Client: What is the starting design, and how does it sit on its target?

Consultant: It is an 85-residue helical minibinder against the archaeal 50S ribosomal protein L30. The structures here, like every gain or loss in binding, come from computation and not from measurement.

Client: These are the sequences.

Target: MIAVILVRGTIGASQKVVDTLGMMRLKRKNVCIVIENTRSNMGMIQKVKDYITWGEVDETTVKSLIEKRSEKNPDNPSRTKPYFRLNAPRKGFGRKGIKVFFNKRGALGYRGEKINDLIMRML

Starting binder: SEEEMRREIERLIEEIRRKLEEIRRKAEGKGEKDRKFYLKFIIFARQYIEDIRRDMRRGNGYQFPLRNARNALALVNFILRLVNQ

Co-folded model of the target and the binder:
């Protein structure tokens, strides 16, 4: 399983990017989804790579997401949402900010298992 | 074809429902904290199914709800492995 988090706003993004994020249910900053690592899902991630961070999520983190975030829908409790609204992360996303890739000490793109630390700081 | 995708989504939803019932039964043998977690997950997964069915009714084809059904089943399989530990 992988987790994907929207880390920056979409002002100035192409319509293709906005549409892809909408299909992923990533319409607000700090929203997280948990999806299977498939070729189709990787294709969508590639299209929006400049706006998201992602990595391999473990069992403990998935349990924490479900326990702490699956009950928070006060505005419309009858609507099903396959996503988790998270807080801004304690200690931030990365030294270089939200417009720089993780491998260059920023927030964006693939971070591997370090996605689990990020999610725990956003709970 | 669209009819093939629709049938596959229904098959996936049925498989999810069977596995949620297995999770429910296995959770009965767990401690109270664990039972509460698995019940919360079952509620979450039922809401996921309703979202998939809602998307099928929108008339925008079946590719989107099919992807979501596959993602839902993958998550259900993940939780089913936890309850079996």

Which parts meet?

Consultant: The binder uses its second and third helices. On helix 2, F37 and F41 rest against the target helix bearing I66, while F44, Q47 and Y48 meet the target loop running from T80 to F84. Helix 3 lays A74, L75 and F78 over the target's M1, and its N71 hydrogen bonds to the target's N41.

Client: What does the first round, I43A in helix 2, do?

Consultant: It is predicted to stabilize the complex. Isoleucine makes no lasting contact, whereas alanine nestles against the target's R79 and forms a backbone-to-backbone hydrogen bond with its T80. The binder's F44 and R46 also gain contacts with that loop, though its K40 loses a salt bridge. The smaller side chain probably lets the loop come closer. This design becomes the current lead.

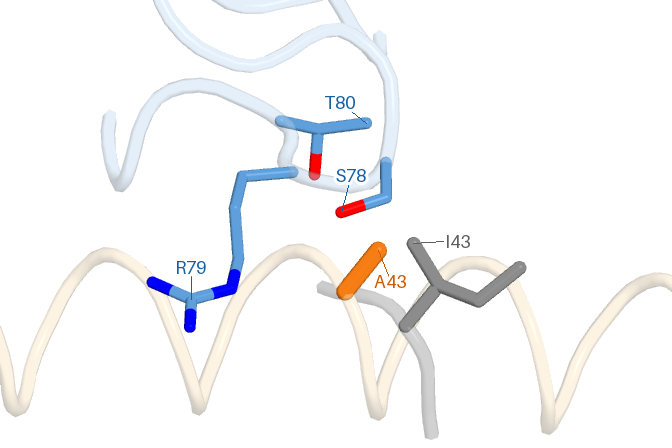
I43A beside the target's S78, R79 and T80, with the old side chain gray, the new one orange and target residues blue. Dashes in these pictures mark polar contacts in a single prediction; the text counts only contacts that most of the models share.

Client: And A43D with Q47L, both in helix 2?

Consultant: The pair underperforms in silico. Aspartate loses alanine's hold on the target's R79 and T80. Leucine still touches T80 but cannot make glutamine's hydrogen bond to the target's N73. Either mutation could be responsible, and neither is kept.

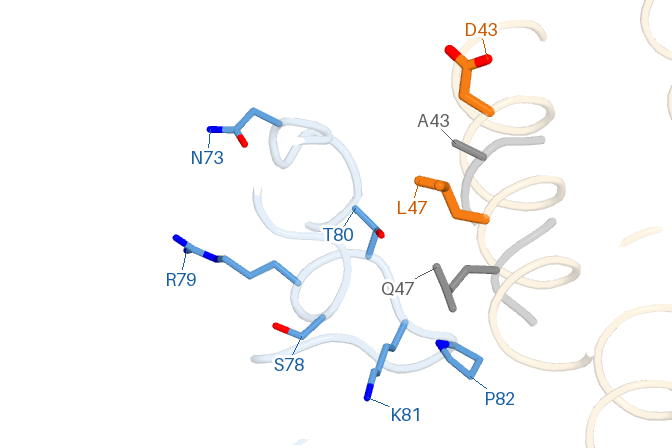
A43D and Q47L near the target's N73, R79, T80 and P82.

Client: What about N68L in helix 3?

Consultant: The modelled interface deteriorates. Asparagine only grazes the target's M23 and R25, and leucine only R25. Such faint contacts do not explain the result.

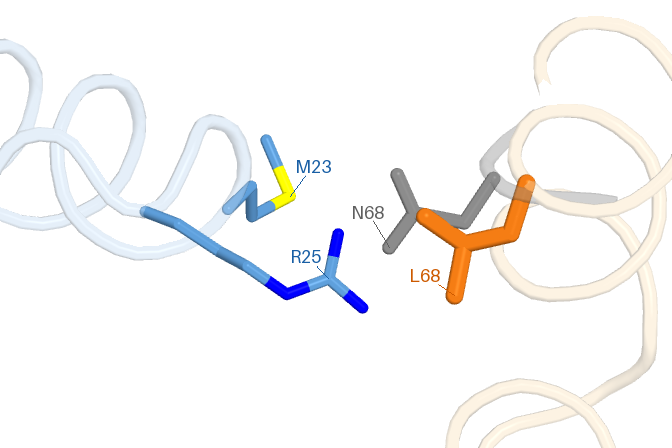
N68L with the target's M23 and R25.

Client: How does R46Y in helix 2 fare?

Consultant: Predicted binding is essentially unchanged. Both side chains lie against the target's R79, so a ring seems to serve about as well as arginine's long chain. The current lead retains R46.

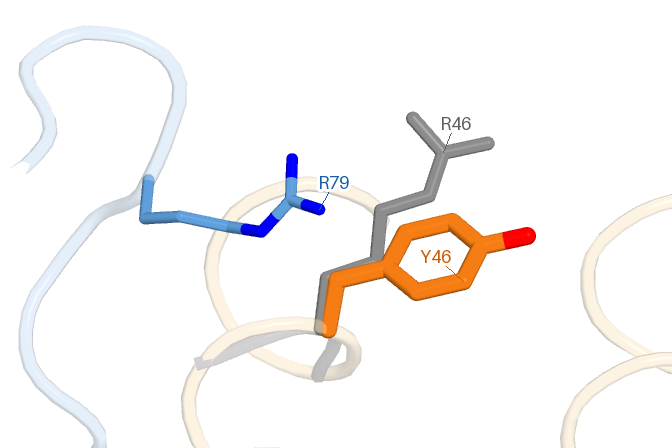
R46Y next to the target's R79.

Client: What happens with F37G, earlier in that helix?

Consultant: It is predicted to destabilize the complex severely. Phenylalanine covers the target's K63, I66 and E67, while glycine hardly reaches the latter two. Losing that cover is the likely cost, and glycine may also loosen the helix.

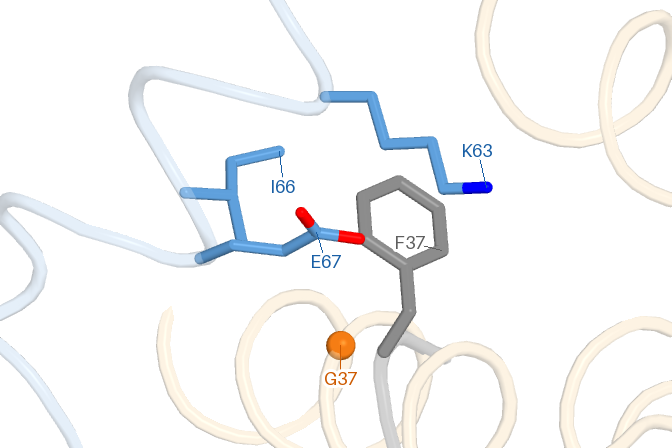
F37G facing the target's K63, I66 and E67.

Client: And F44D in helix 2 together with F64L in helix 3?

Consultant: This variant underperforms badly in silico. F44 sits against the target's K81, P82 and F84, but aspartate merely brushes the loop around S78. Leucine gives up F64's contact with the target's M23, and the whole binder shifts. A charge plausibly suits the greasy P82 and F84 patch poorly, though the two effects cannot be separated.

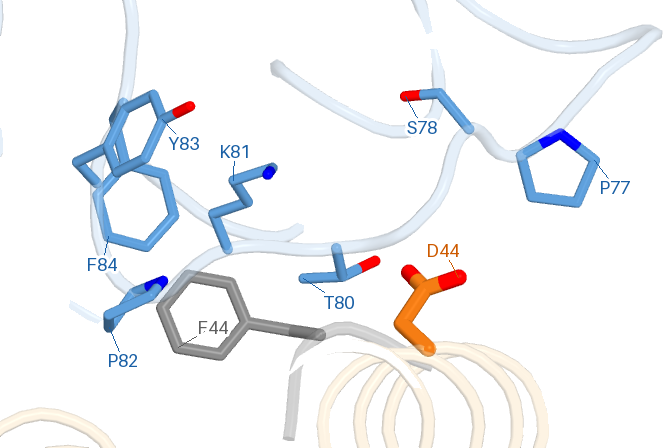
F44D along the target loop from P77 to F84.

Client: What does Y48T do, a turn further along helix 2?

Consultant: It is predicted to impair binding. Tyrosine spans the target's R25 and P82, whereas threonine scarcely touches P82 and appears too short to bridge them.

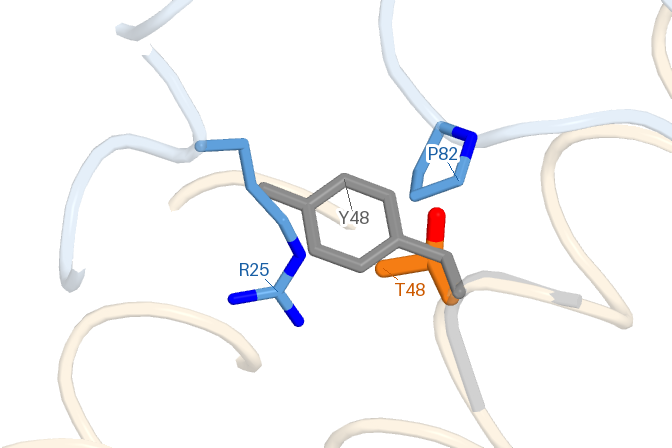
Y48T with the target's R25 and P82.

Client: And I52V in the same helix?

Consultant: It makes no real difference in silico. Neither residue has a persistent target contact, so trimming one carbon costs the interface little. I52 stays.

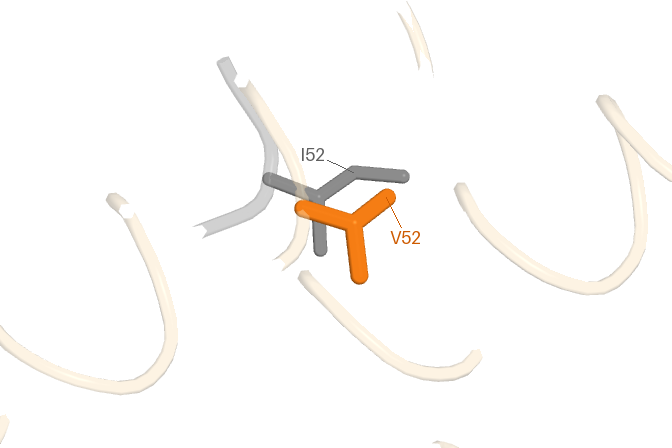
I52V, with no target residue close enough to be drawn.

Client: How about D55P, also in helix 2?

Consultant: The complex is predicted to be destabilized. Aspartate's marginal contact with the target's R25 disappears, as does a salt bridge from the binder's E50 to the target's R79. Proline lacks the backbone hydrogen a helix needs, so distortion is a reasonable explanation.

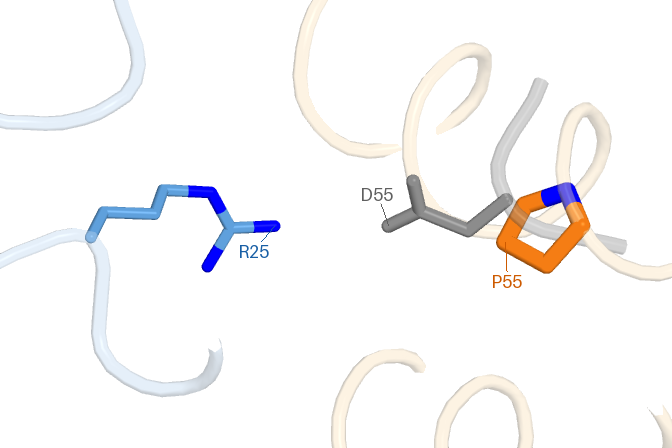
D55P near the target's R25.

Client: What does A43S give?

Consultant: The modelled interface deteriorates sharply. Serine hydrogen bonds to the backbone of the target's S78, but alanine's contact with R79 and backbone bond to T80 are gone. Since serine is small too, size cannot be the whole story. Its hydroxyl may favor a different loop arrangement.

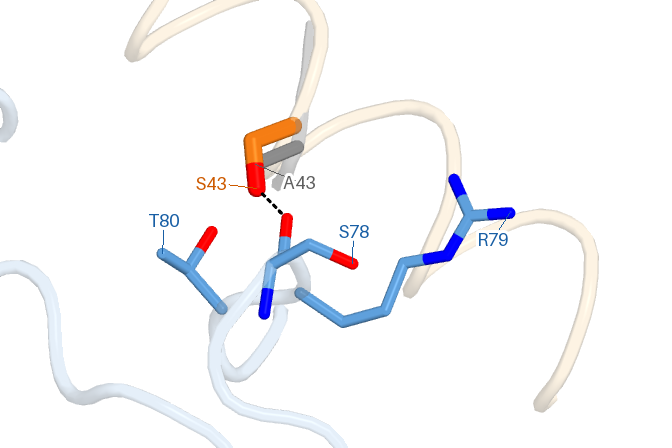
A43S beside the target's S78, R79 and T80.

Client: And L82Y, near the end of helix 3?

Consultant: It underperforms the current lead in silico. Tyrosine keeps leucine's contacts with the target's E59 and K63 and adds a hydrogen bond to K63, but the binder's R67 loses one to the target's S40. The larger ring may nudge the helix out of place.

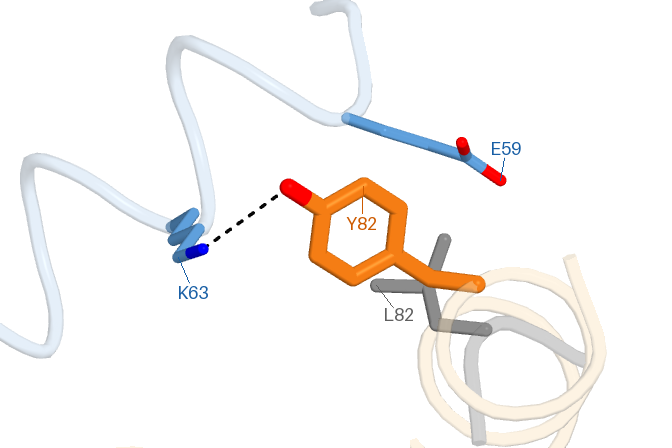
L82Y against the target's E59 and K63.

Client: What about F44S in helix 2 with I79Y in helix 3?

Consultant: Together they are predicted to impair binding drastically. No reliable bound arrangement emerges, so the new contacts are unknown. Serine removes the ring lying on the target's P82 and F84, and tyrosine adds bulk where I79 just skims the target's V62 and I66. Either might upset the fit.

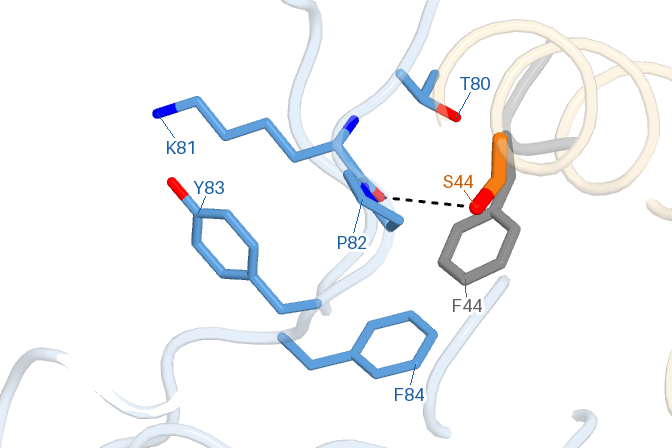
F44S with the target loop from T80 to F84.

Client: And F44Y in helix 2 with L82I in helix 3?

Consultant: This pair outperforms the current lead in silico. Tyrosine preserves phenylalanine's contacts and adds a hydrogen bond to the backbone of the target's P82, while isoleucine meets the target's E59 and K63 as leucine does. The binder's Y48 and Q85 also gain hydrogen bonds, to the target's R25 and E59 respectively. Neither mutation can be credited alone, and both join I43A in the current lead.

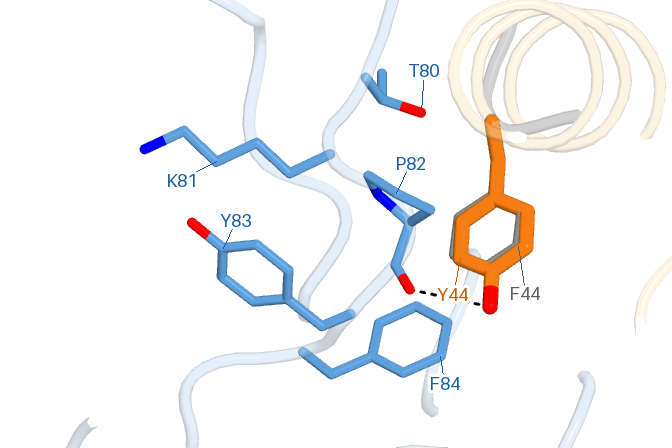
F44Y with the target loop from T80 to F84.

Client: How does K40A in helix 2 turn out?

Consultant: It is predicted to destabilize the complex. K40 hydrogen bonds to the backbone of the target's E67 and, through its own backbone, to the target's T80. Alanine makes neither bond, suggesting that lysine's reach helps tie the target's helix and loop to the binder.

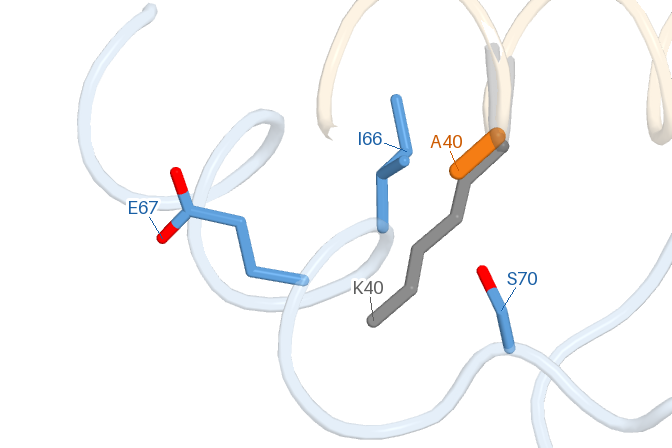
K40A near the target's I66, E67 and S70.

Client: What of Y48I in helix 2 with Q85H at the binder's tail?

Consultant: The modelled interface deteriorates. Isoleucine loses tyrosine's hydrogen bond and packing with the target's R25 and only grazes P82, while histidine drops glutamine's bond to the target's E59. The loss at 48 echoes Y48T, but both mutations may contribute.

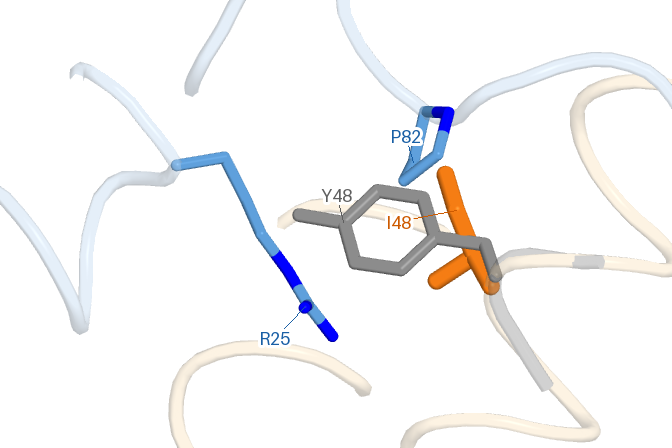
Y48I with the target's R25 and P82.

Client: And F64N in helix 3?

Consultant: It is predicted to improve binding. Asparagine leans on the target's M23 just as phenylalanine does, so the contacts offer no clear reason. Perhaps a smaller polar residue suits this spot better. The current lead takes on N64.

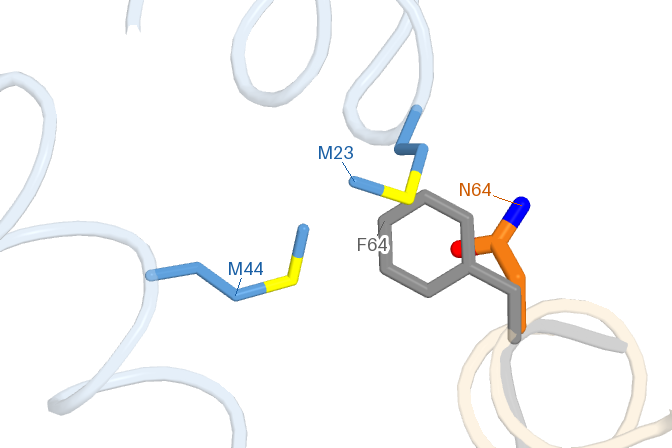
F64N with the target's M23 and M44.

Client: What about F37L with I52T, both in helix 2?

Consultant: The combination underperforms in silico. Leucine still meets the target's K63 and E67 but misses I66, and threonine loses a faint touch on the target's R25. The binder's Y44 also loses its bond to the target's P82. Reduced cover of I66 would fit with F37G, though this round does not isolate it.

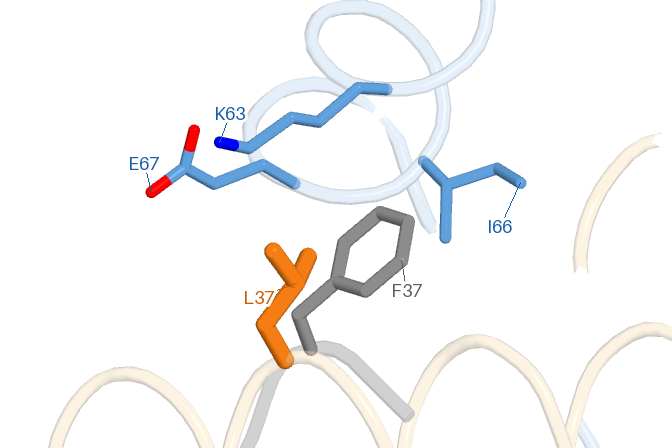
F37L facing the target's K63, I66 and E67.

Client: Which design is best overall?

Consultant: The one carrying I43A, F44Y, F64N and L82I. It far outperforms the start in silico, and its interface is predicted with confidence.

Final binder: SEEEMRREIERLIEEIRRKLEEIRRKAEGKGEKDRKFYLKFIAYARQYIEDIRRDMRRGNGYQNPLRNARNALALVNFILRIVNQ

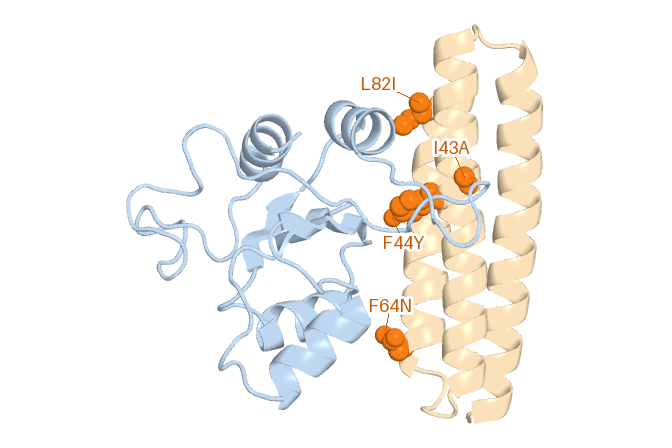
The whole final complex, with the target pale blue, the binder pale orange and the side chains that differ from the start as orange spheres.

Client: So what does this target want from a binder?

Consultant: The predictions favor a close fit between helix 2 and the target loop from R79 to F84. That means alanine at binder position 43, an aromatic ring at 44, glutamine at 47 and tyrosine at 48, although the evidence for 44 and 47 comes from paired mutations. Against the target helix bearing I66, they favor phenylalanine at 37 and the long reach of lysine at 40.

On helix 3, the best model has asparagine at 64 and an aliphatic residue at 82. It also keeps N71 bonded to the target's N41, and A74, L75 and F78 over the target's M1, though these positions go untested. Binder positions 46 and 52 tolerate tyrosine and valine respectively, with no predicted gain.

The predictions argue against stripping the rings from 37, 44 or 48, putting bulky or polar residues at 43, or placing proline within helix 2. They also disfavor leucine at 68 and tyrosine at 82, where a new hydrogen bond does not make up for what is lost.